User: The target is a DUF4397 domain-containing protein.

Target sequence: MGLAAPAAAHTPVLLGSDDTVDALDTSPLAPIGTVSFAFYGRTSAVGDTRAVRIQLSGGEPFHAQLLIPDLAPENEVPVPQLPRLSILGPDGAVTTLDNTSRAPFFEPFTQTSYLTLADTASAAQAGTYTLVATGSAPARFVIATGDTEQFGAPLVNATAATPADVQTWYRTPPISGTG

Starting binder: MEELKRKVENFSFEKLKERAFYLAFLFYYFEPEDRKDFEPEIEEYFRLKEDPNATEEEYRELLRKMLKAVEDFGPEKLAKQGLDLDKRIKYLKE

Co-folded model of the target and the binder:
């Protein structure tokens, strides 16, 4: 029971199959990177990627998380087969996060349940951070960024999803690759 | 819904704010055609949020109006959007 601060609601965004590391110029961009967003994605093949970008001013809080649905069988997938999150900072540094956490998280806005695999926070360098999820196929994941609730915060190359869109994503299991 | 309406009469100021935020955020991100049914409630939420003198009763009245708007919108229209009214009511009662 949190009496000091309410849980942050993240504006949902659905990632498309073209939002890969090979198309960063057209990937979703959140120009106010402190605003809370949840980018819902899926990958369909080994090594497939989804990429998003956020912009931050120096010293602002950077916060990024990677989550998967808390649904069987996804919640039982062994670590080597789970998605991983890599962060490309404005200075070109690349950090790939450890994905071994399994912290439960309930998103009340969409009423969907997740396991947080990775969670990192720091004071930002000024510029654009690129966040890349790389998955084993098939996989669903969420990249969550930011902590400030803002209605209608700007997005480039993306539009906010509806709660119903997220529910449809959540009810649609990953599709196995051809075997 | 009737149990939730009764509970709203006894929600704390903090809970009223939390539940109004939850519903305003939900309505704000509906498809444009559905969002129209909730525009007055969204606008009132923004007014109260920015008013340092907003009162507990103003938030309670807003939440009453929001619940009426959800009720009028109806479970069938929510279900077409993939949303389950009963689960939302259960969450809001907590």
């Amino acid at each position: 029971m949190g009496l000091a601060a309410p849980a942050a609601a993240h504006t949902p965004v659905l990632l498309g199959s073209d939002d890969t590391v090979d198309a960063l110029d057209t990937s979703p961009l959140a120009p106010i990177g402190t605003v809370s967003f949840a980018f819902y994605g899926r990958t369909s093949a080994v090594g497939d990627t989804r990429a998003v970008r956020i912009q931050l001013s120096g010293g602002e809080p950077f916060h990024a998380q990677l989550l998967i649905p808390d649904l069987a069988p996804e919640n039982e997938v062994p670590v080597p087969q789970l998605p991983r999150l890599s962060i490309l900072g404005p200075d070109g540094a690349v950090t790939t996060l450890d994905n071994t956490s399994r912290a439960p998280f309930f998103e009340p806005f969409t009423q969907t349940s997740y396991l947080t695999l990775a969670d990192t926070a720091s004071a930002a360098q000024a510029g654009t951070y690129t966040l890349v999820a790389t998955g084993s196929a098939p996989a669903r994941f969420v990249i969550a960024t930011g902590d400030t609730e803002q209605f209608g915060a700007p997005l480039v190359n993306a539009t906010a999803a509806t709660p119903a869109d997220v529910q449809t994503w959540y009810r649609t299991p990953p599709i196995s690759g051809t075997g | 819904m009737e149990e939730l309406k009764r509970k709203v009469e006894n929600f704390s100021f903090e809970k009223l704010k939390e539940r109004a935020f939850y519903l305003a955020f939900l309505f704000y991100y509906f498809e444009p055609e559905d969002r129209k049914d909730f525009e007055p409630e969204i606008e009132e939420y923004f007014r109260l949020k920015e008013d340092p003198n907003a009162t507990e009763e103003e938030y309670r009245e807003l939440l009453r109006k929001m619940l009426k708007a959800v009720e009028d919108f109806g479970p069938e229209k929510l279900a077409k959007q993939g949303l389950d009214l009963d689960k939302r009511i259960k969450y809001l009662k907590e």

Reply: All structures and binding effects here are computed, not measured.

User: Does E31P make the binder weaker?

Reply: Yes, far weaker in the prediction. The binder's loop residue Glu31 rests against target Thr162, near the like-charged Asp165. With proline, no reliable pose emerges, perhaps because its ring restricts the loop's backbone.

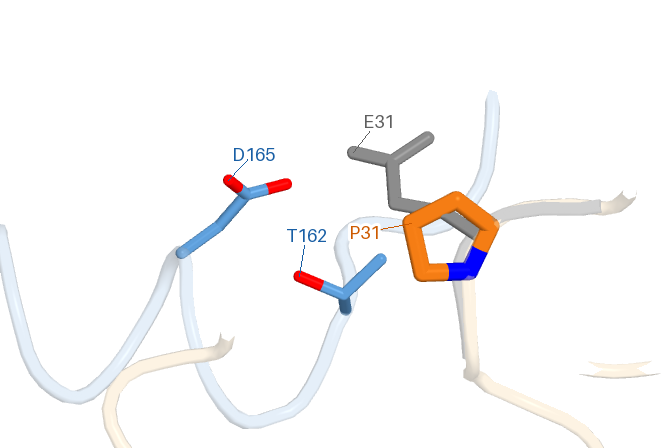
E31P is overlaid on the baseline pose near target Thr162 and Asp165, with the old side chain gray, the new orange and target residues blue. Each close-up shows one of several predicted models, with close polar atoms joined by dashes; the discussion ignores those that don't recur across predictions.

User: If the binder carried R88H, would binding get stronger?

Reply: No, it is predicted to weaken. Arg88, in binder helix 6, hydrogen-bonds to the target's Phe109 backbone and touches its Gln111. The variant cannot be placed confidently; histidine's short, rigid side chain may fit poorly here.

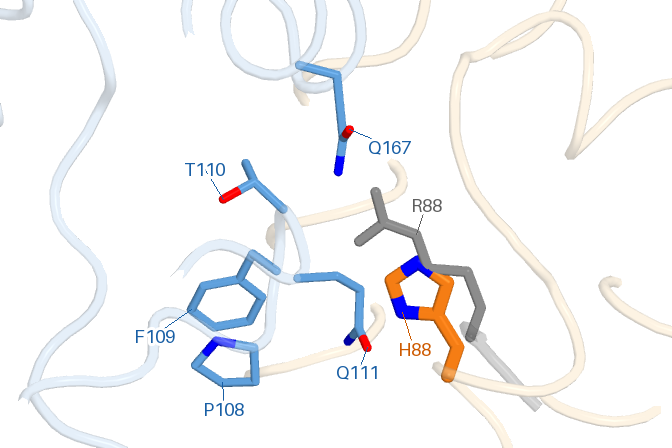
R88H is shown with target Phe109, Thr110 and Gln111.

User: Could E14V with Y45F give a tighter hold?

Reply: No, the modelled hold is far looser. In the binder, Glu14 of helix 2 makes no lasting contact, while Tyr45 of helix 3 lies against target Phe151. The variant's pose is uncertain, and neither edit can be blamed alone.

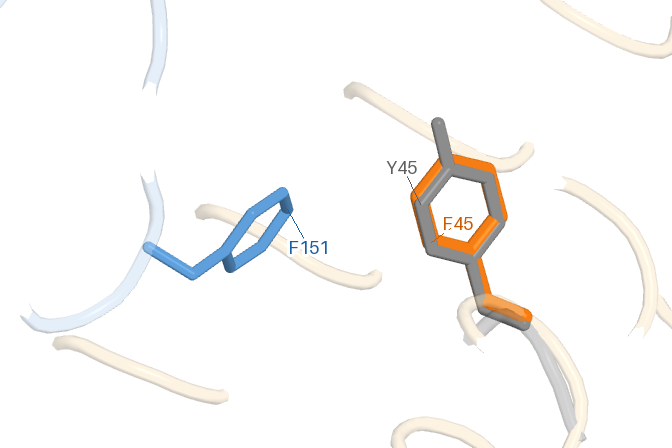
Y45F is overlaid on the baseline pose beside target Phe151.

User: Does Y45L alone weaken binding?

Reply: Yes, predicted binding is weaker. Leucine removes the aromatic ring that meets target Phe151, and no dependable pose results. A branched side chain may be a poor substitute for tyrosine's flat face and hydroxyl.

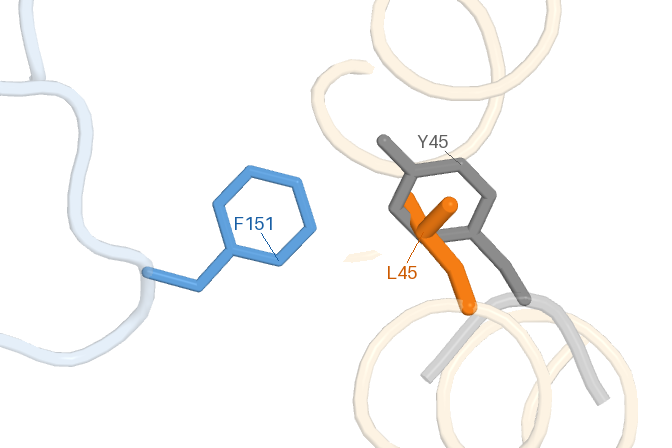
Y45L is shown beside target Phe151.

User: Would F25E with R88M strengthen binding?

Reply: Yes, it is predicted to, and this variant becomes the baseline. In binder helix 2, Phe25 touches target Ala9, His10, Thr11, Phe109 and Phe151. Glu25 still meets both rings and hydrogen-bonds to Thr11, which loses its bond to binder Tyr29. Met88 gives up arginine's hydrogen bond and only grazes target Gln111, while binder Leu83 gains contact with target Thr110 and Gln111. Glutamate may suit a partly polar site, but either edit could supply the gain.

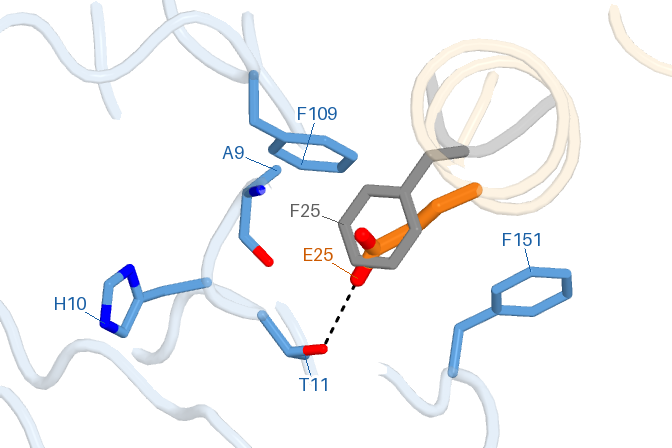
F25E is shown with target Ala9, Thr11, Phe109 and Phe151.

User: Could D84Q with E94T tighten the hold?

Reply: No, the computed hold stays similar, so neither is kept. Both are binder loop positions. Residue 84 bonds to target Gln111 through its backbone, which glutamine does too, and residue 94 has no stable contact either way.

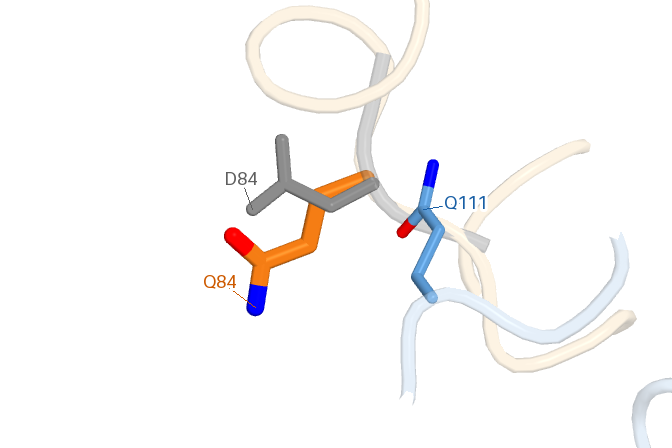
D84Q is shown beside target Gln111.

User: Is the binder weaker with E25M and Y91V?

Reply: Yes, it is predicted to be. Binder Met25 fits against target Ala9, Thr11, Phe109 and Phe151 but lacks glutamate's hydrogen bond to Thr11. In helix 6, binder Val91 keeps tyrosine's contact with target Pro108 and adds Pro6 and Phe106. The extra nonpolar contacts apparently cannot replace the lost polar groups or ring.

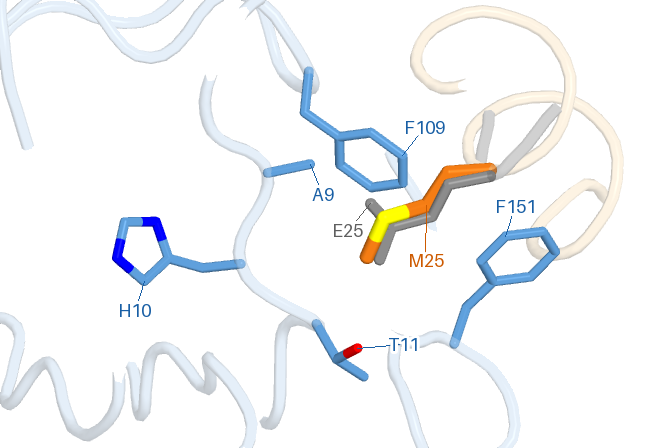
E25M is shown with target Ala9, Thr11, Phe109 and Phe151.

User: If the binder carried E31G, would it bind more strongly?

Reply: No, predicted binding is about the same, and the baseline stands. Glutamate and glycine both only brush target Thr162. The side chain seems dispensable, suggesting that proline's problem lies in the backbone.

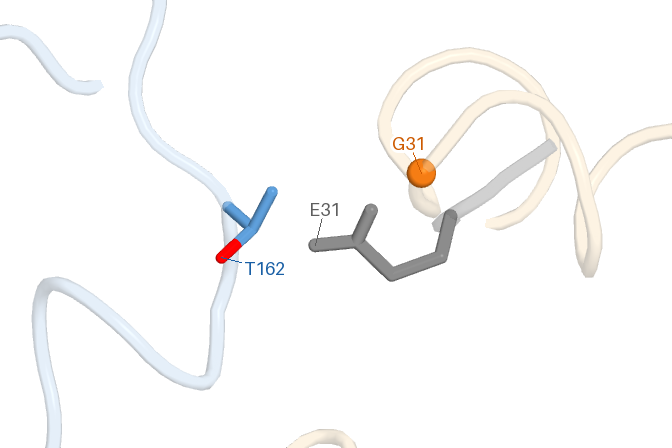
E31G is shown beside target Thr162.

User: Could E18D give a firmer grip?

Reply: No, the modelled grip is similar, so Glu18 stays. This binder helix 2 residue has no persistent contact. Aspartate sits near the negative charge of target Glu149, at no evident cost.

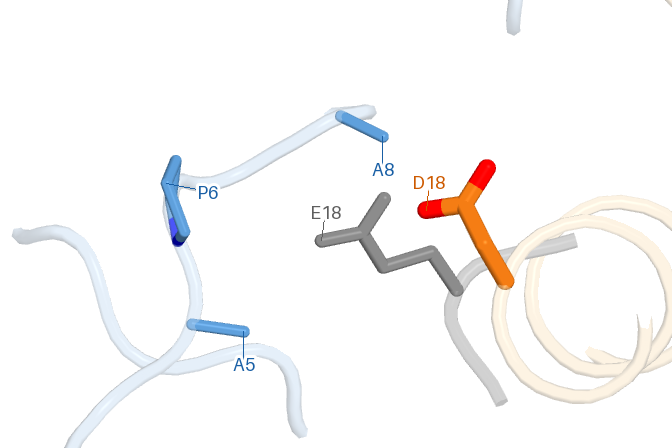
E18D is shown with target Ala5, Pro6 and Ala8.

User: Does F46L make it a weaker binder?

Reply: Not weaker; it is predicted to be stronger, and the edit joins the baseline. In binder helix 3, both phenylalanine and leucine lean on target Phe151. Leucine may fit that crowded spot more easily, though the contacts do not explain the gain.

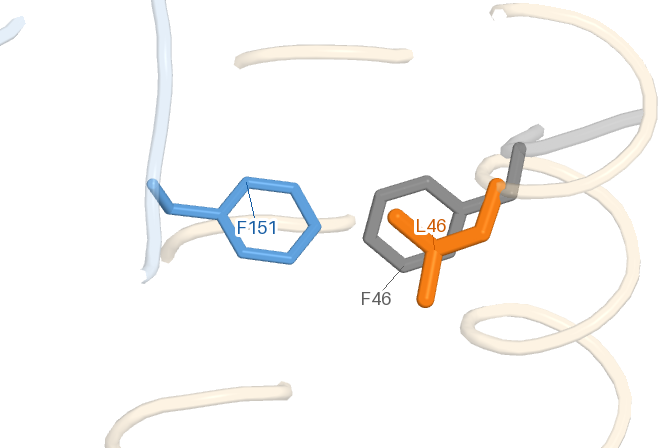
F46L is shown beside target Phe151.

User: Would binding get stronger with D84T and K87S?

Reply: No, it is expected to weaken instead. Binder Thr84 keeps the backbone bond to target Gln111, and Ser87 in helix 6 touches that residue as lysine does. Elsewhere, binder Phe21 loses contact with target Gln150. Serine may cover Gln111 less fully, but the cause is unclear.

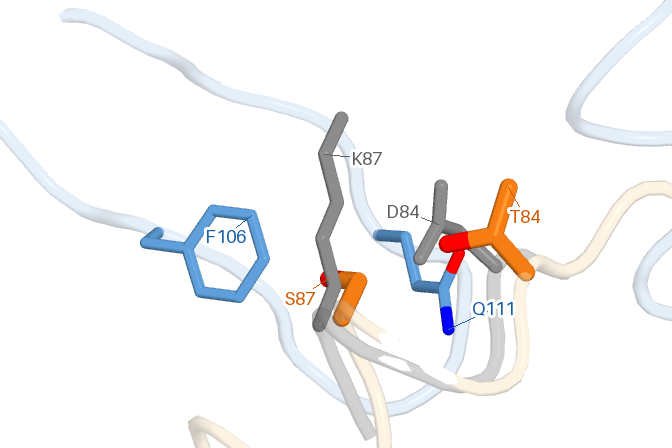
D84T and K87S are shown with target Phe106 and Gln111.

User: Could F21Q tighten the hold?

Reply: No, the predicted hold is similar, and the baseline is unchanged. Phe21, in binder helix 2, spans target Glu149, Gln150 and Phe151, whereas glutamine touches only Glu149. The ring's wider reach appears unnecessary.

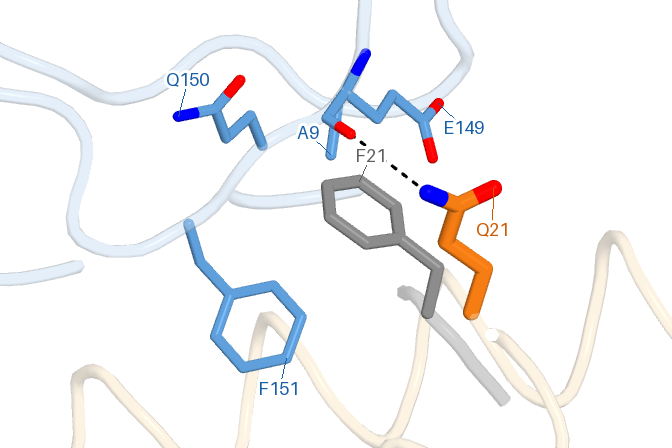
F21Q is shown with target Glu149, Gln150 and Phe151.

User: Does F21Q together with L26P weaken binding?

Reply: No, computed binding is in fact stronger, and both edits enter the baseline. Binder Gln21 now hydrogen-bonds to target Glu149. In the same helix, Pro26 keeps leucine's contact with target Phe109 but leaves target Pro163, which binder Phe30 picks up. Target Thr11 switches its hydrogen bond from binder Glu25 back to Tyr29. Since F21Q alone is neutral, proline seems to make the difference, at least alongside glutamine, perhaps by adjusting how the helix sits.

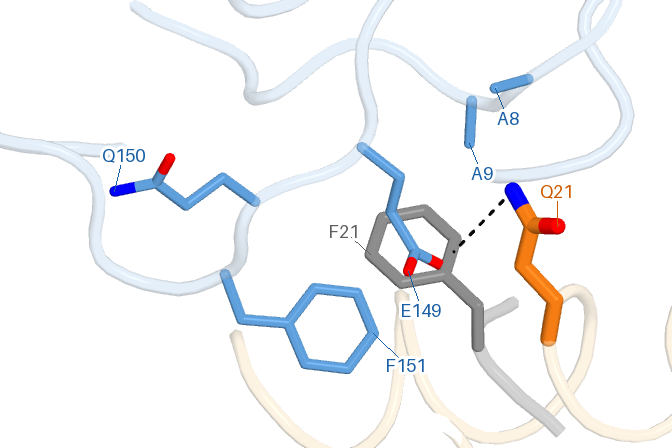
F21Q is shown with target Ala8, Ala9, Glu149 and Phe151.

User: If it carried Q21M and P26M, would binding strengthen?

Reply: No, the prediction is weaker binding. Binder Met21 touches target Glu149 without glutamine's hydrogen bond, while Met26 still meets target Phe109. Binder Tyr45 and Lys49 also lose Glu149, although binder Tyr22 and Glu25 regain hydrogen bonds. Stripping polar partners from that carboxylate may be the cost, but the edits' shares are unknown.

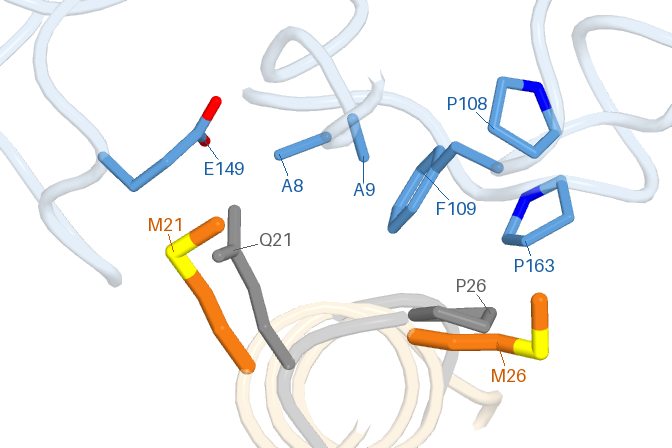
Q21M and P26M are shown with target Ala9, Phe109 and Glu149.

User: Could Y29T with L83T give a tighter hold?

Reply: No, a far looser one is predicted. Tyr29, in binder helix 2, hydrogen-bonds to the target's Thr11 and Gly152 backbone and touches its Phe109 and Ala160. Binder loop residue Leu83 nestles against target Thr110, Gln111 and Pro163. The variant has no trustworthy pose; threonine is probably too short for one or both roles.

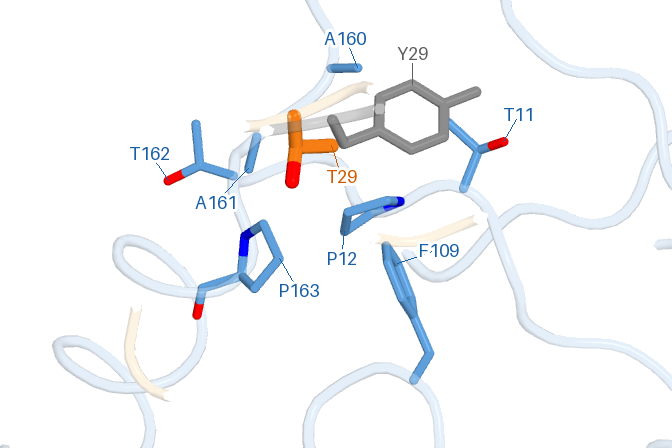
Y29T is overlaid on the baseline pose near target Thr11, Phe109 and Ala160.

User: Does Y22W weaken the binder?

Reply: No, it strengthens predicted binding and is carried into the baseline. Trp22, in binder helix 2, rests on target Pro108 as tyrosine does, and its larger face may cover the proline better. Binder Tyr91 also gains hydrogen bonds to the target's Pro108 backbone and Gln111, while binder Gln21 loses its bond to target Glu149.

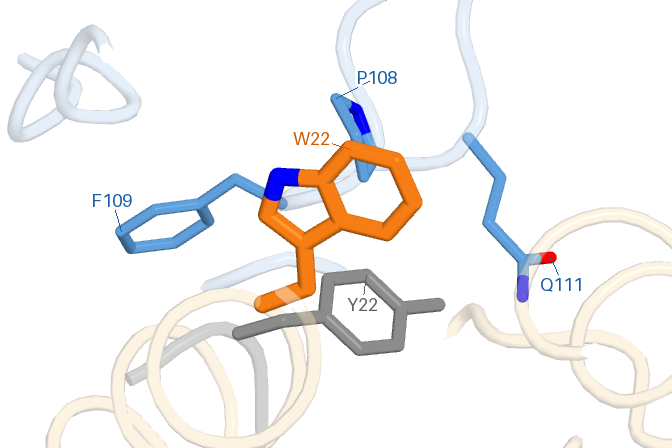
Y22W is shown with target Pro108, Phe109 and Gln111.

User: Would P26S make binding stronger?

Reply: No, modelled binding weakens. Serine trades proline's packing against target Phe109 for a hydrogen bond to that residue's backbone. Binder Glu25 and Tyr91 lose bonds to target Ala9 and Gln111, respectively. Proline's compact nonpolar ring may position the interface better.

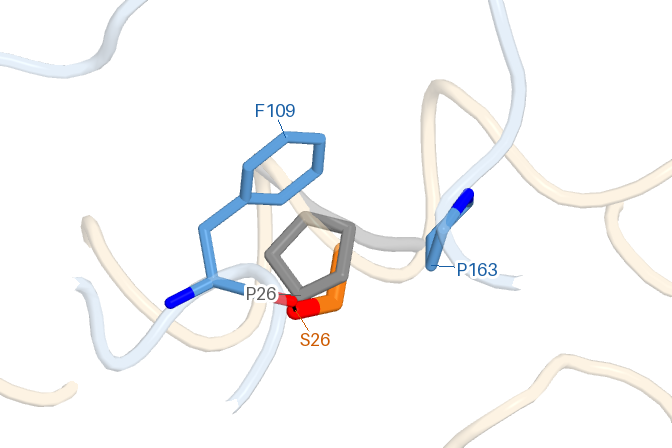
P26S is shown with target Phe109 and Pro163.

User: Could Y28F give a firmer hold?

Reply: No, the computed hold is far looser. Both rings, in binder helix 2, lie against target Phe151 and Gly152. Elsewhere, binder Gln21 loses a bond to the target's Ala7 backbone, and binder Glu31 leaves target Thr162. The hydroxyl seems important, but its local contacts do not explain so large a drop.

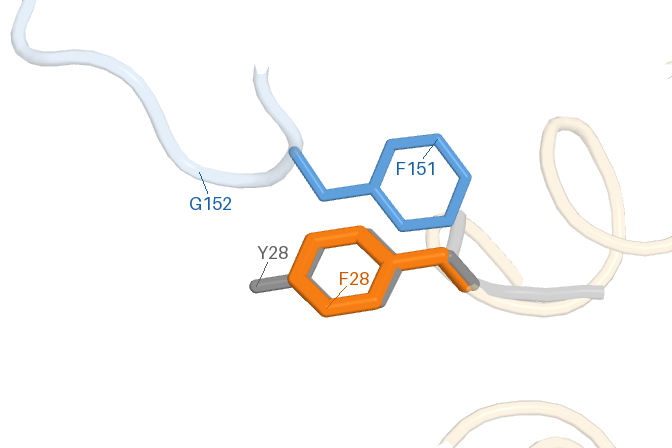
Y28F is shown with target Phe151 and Gly152.

User: Which design comes out best overall?

Reply: The one carrying F21Q, Y22W, F25E, L26P, F46L and R88M. It is predicted to bind far better than the start, with a confidently modelled interface.

Final binder: MEELKRKVENFSFEKLKERAQWLAEPFYYFEPEDRKDFEPEIEEYLRLKEDPNATEEEYRELLRKMLKAVEDFGPEKLAKQGLDLDKMIKYLKE

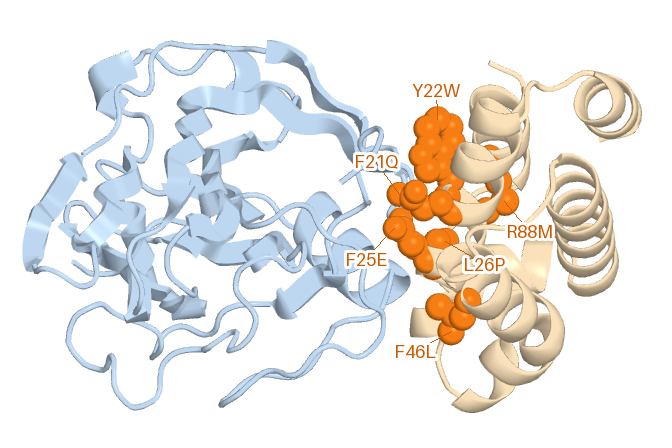
The final complex is shown with the target pale blue, the binder pale orange and side chains that differ from the start as orange spheres.

User: What does this target want from a binder?

Reply: The predictions favor nonpolar cover for the target's rings, edged with hydrogen bonds. Binder Ala24, Tyr28, Tyr29, Tyr45 and Leu46 surround target Phe151. A broad tryptophan at binder position 22 suits target Pro108, and proline at 26, alongside Gln21, suits target Phe109.

For polar contacts, they favor binder Tyr29 reaching target Thr11 and Gly152, binder Tyr45 and Lys49 pairing with target Glu149, and binder Lys87 and Tyr91 bonding to target Gln111, with binder Leu83 packed alongside. Glutamate at binder position 25 also looks useful, though that evidence comes from paired edits.

In the binder, they disfavor proline at 31, histidine at 88, serine at 26, leucine at 45, phenylalanine at 28, and threonines at 29 and 83 together. Even an edit that keeps its local contacts can sharply weaken predicted binding.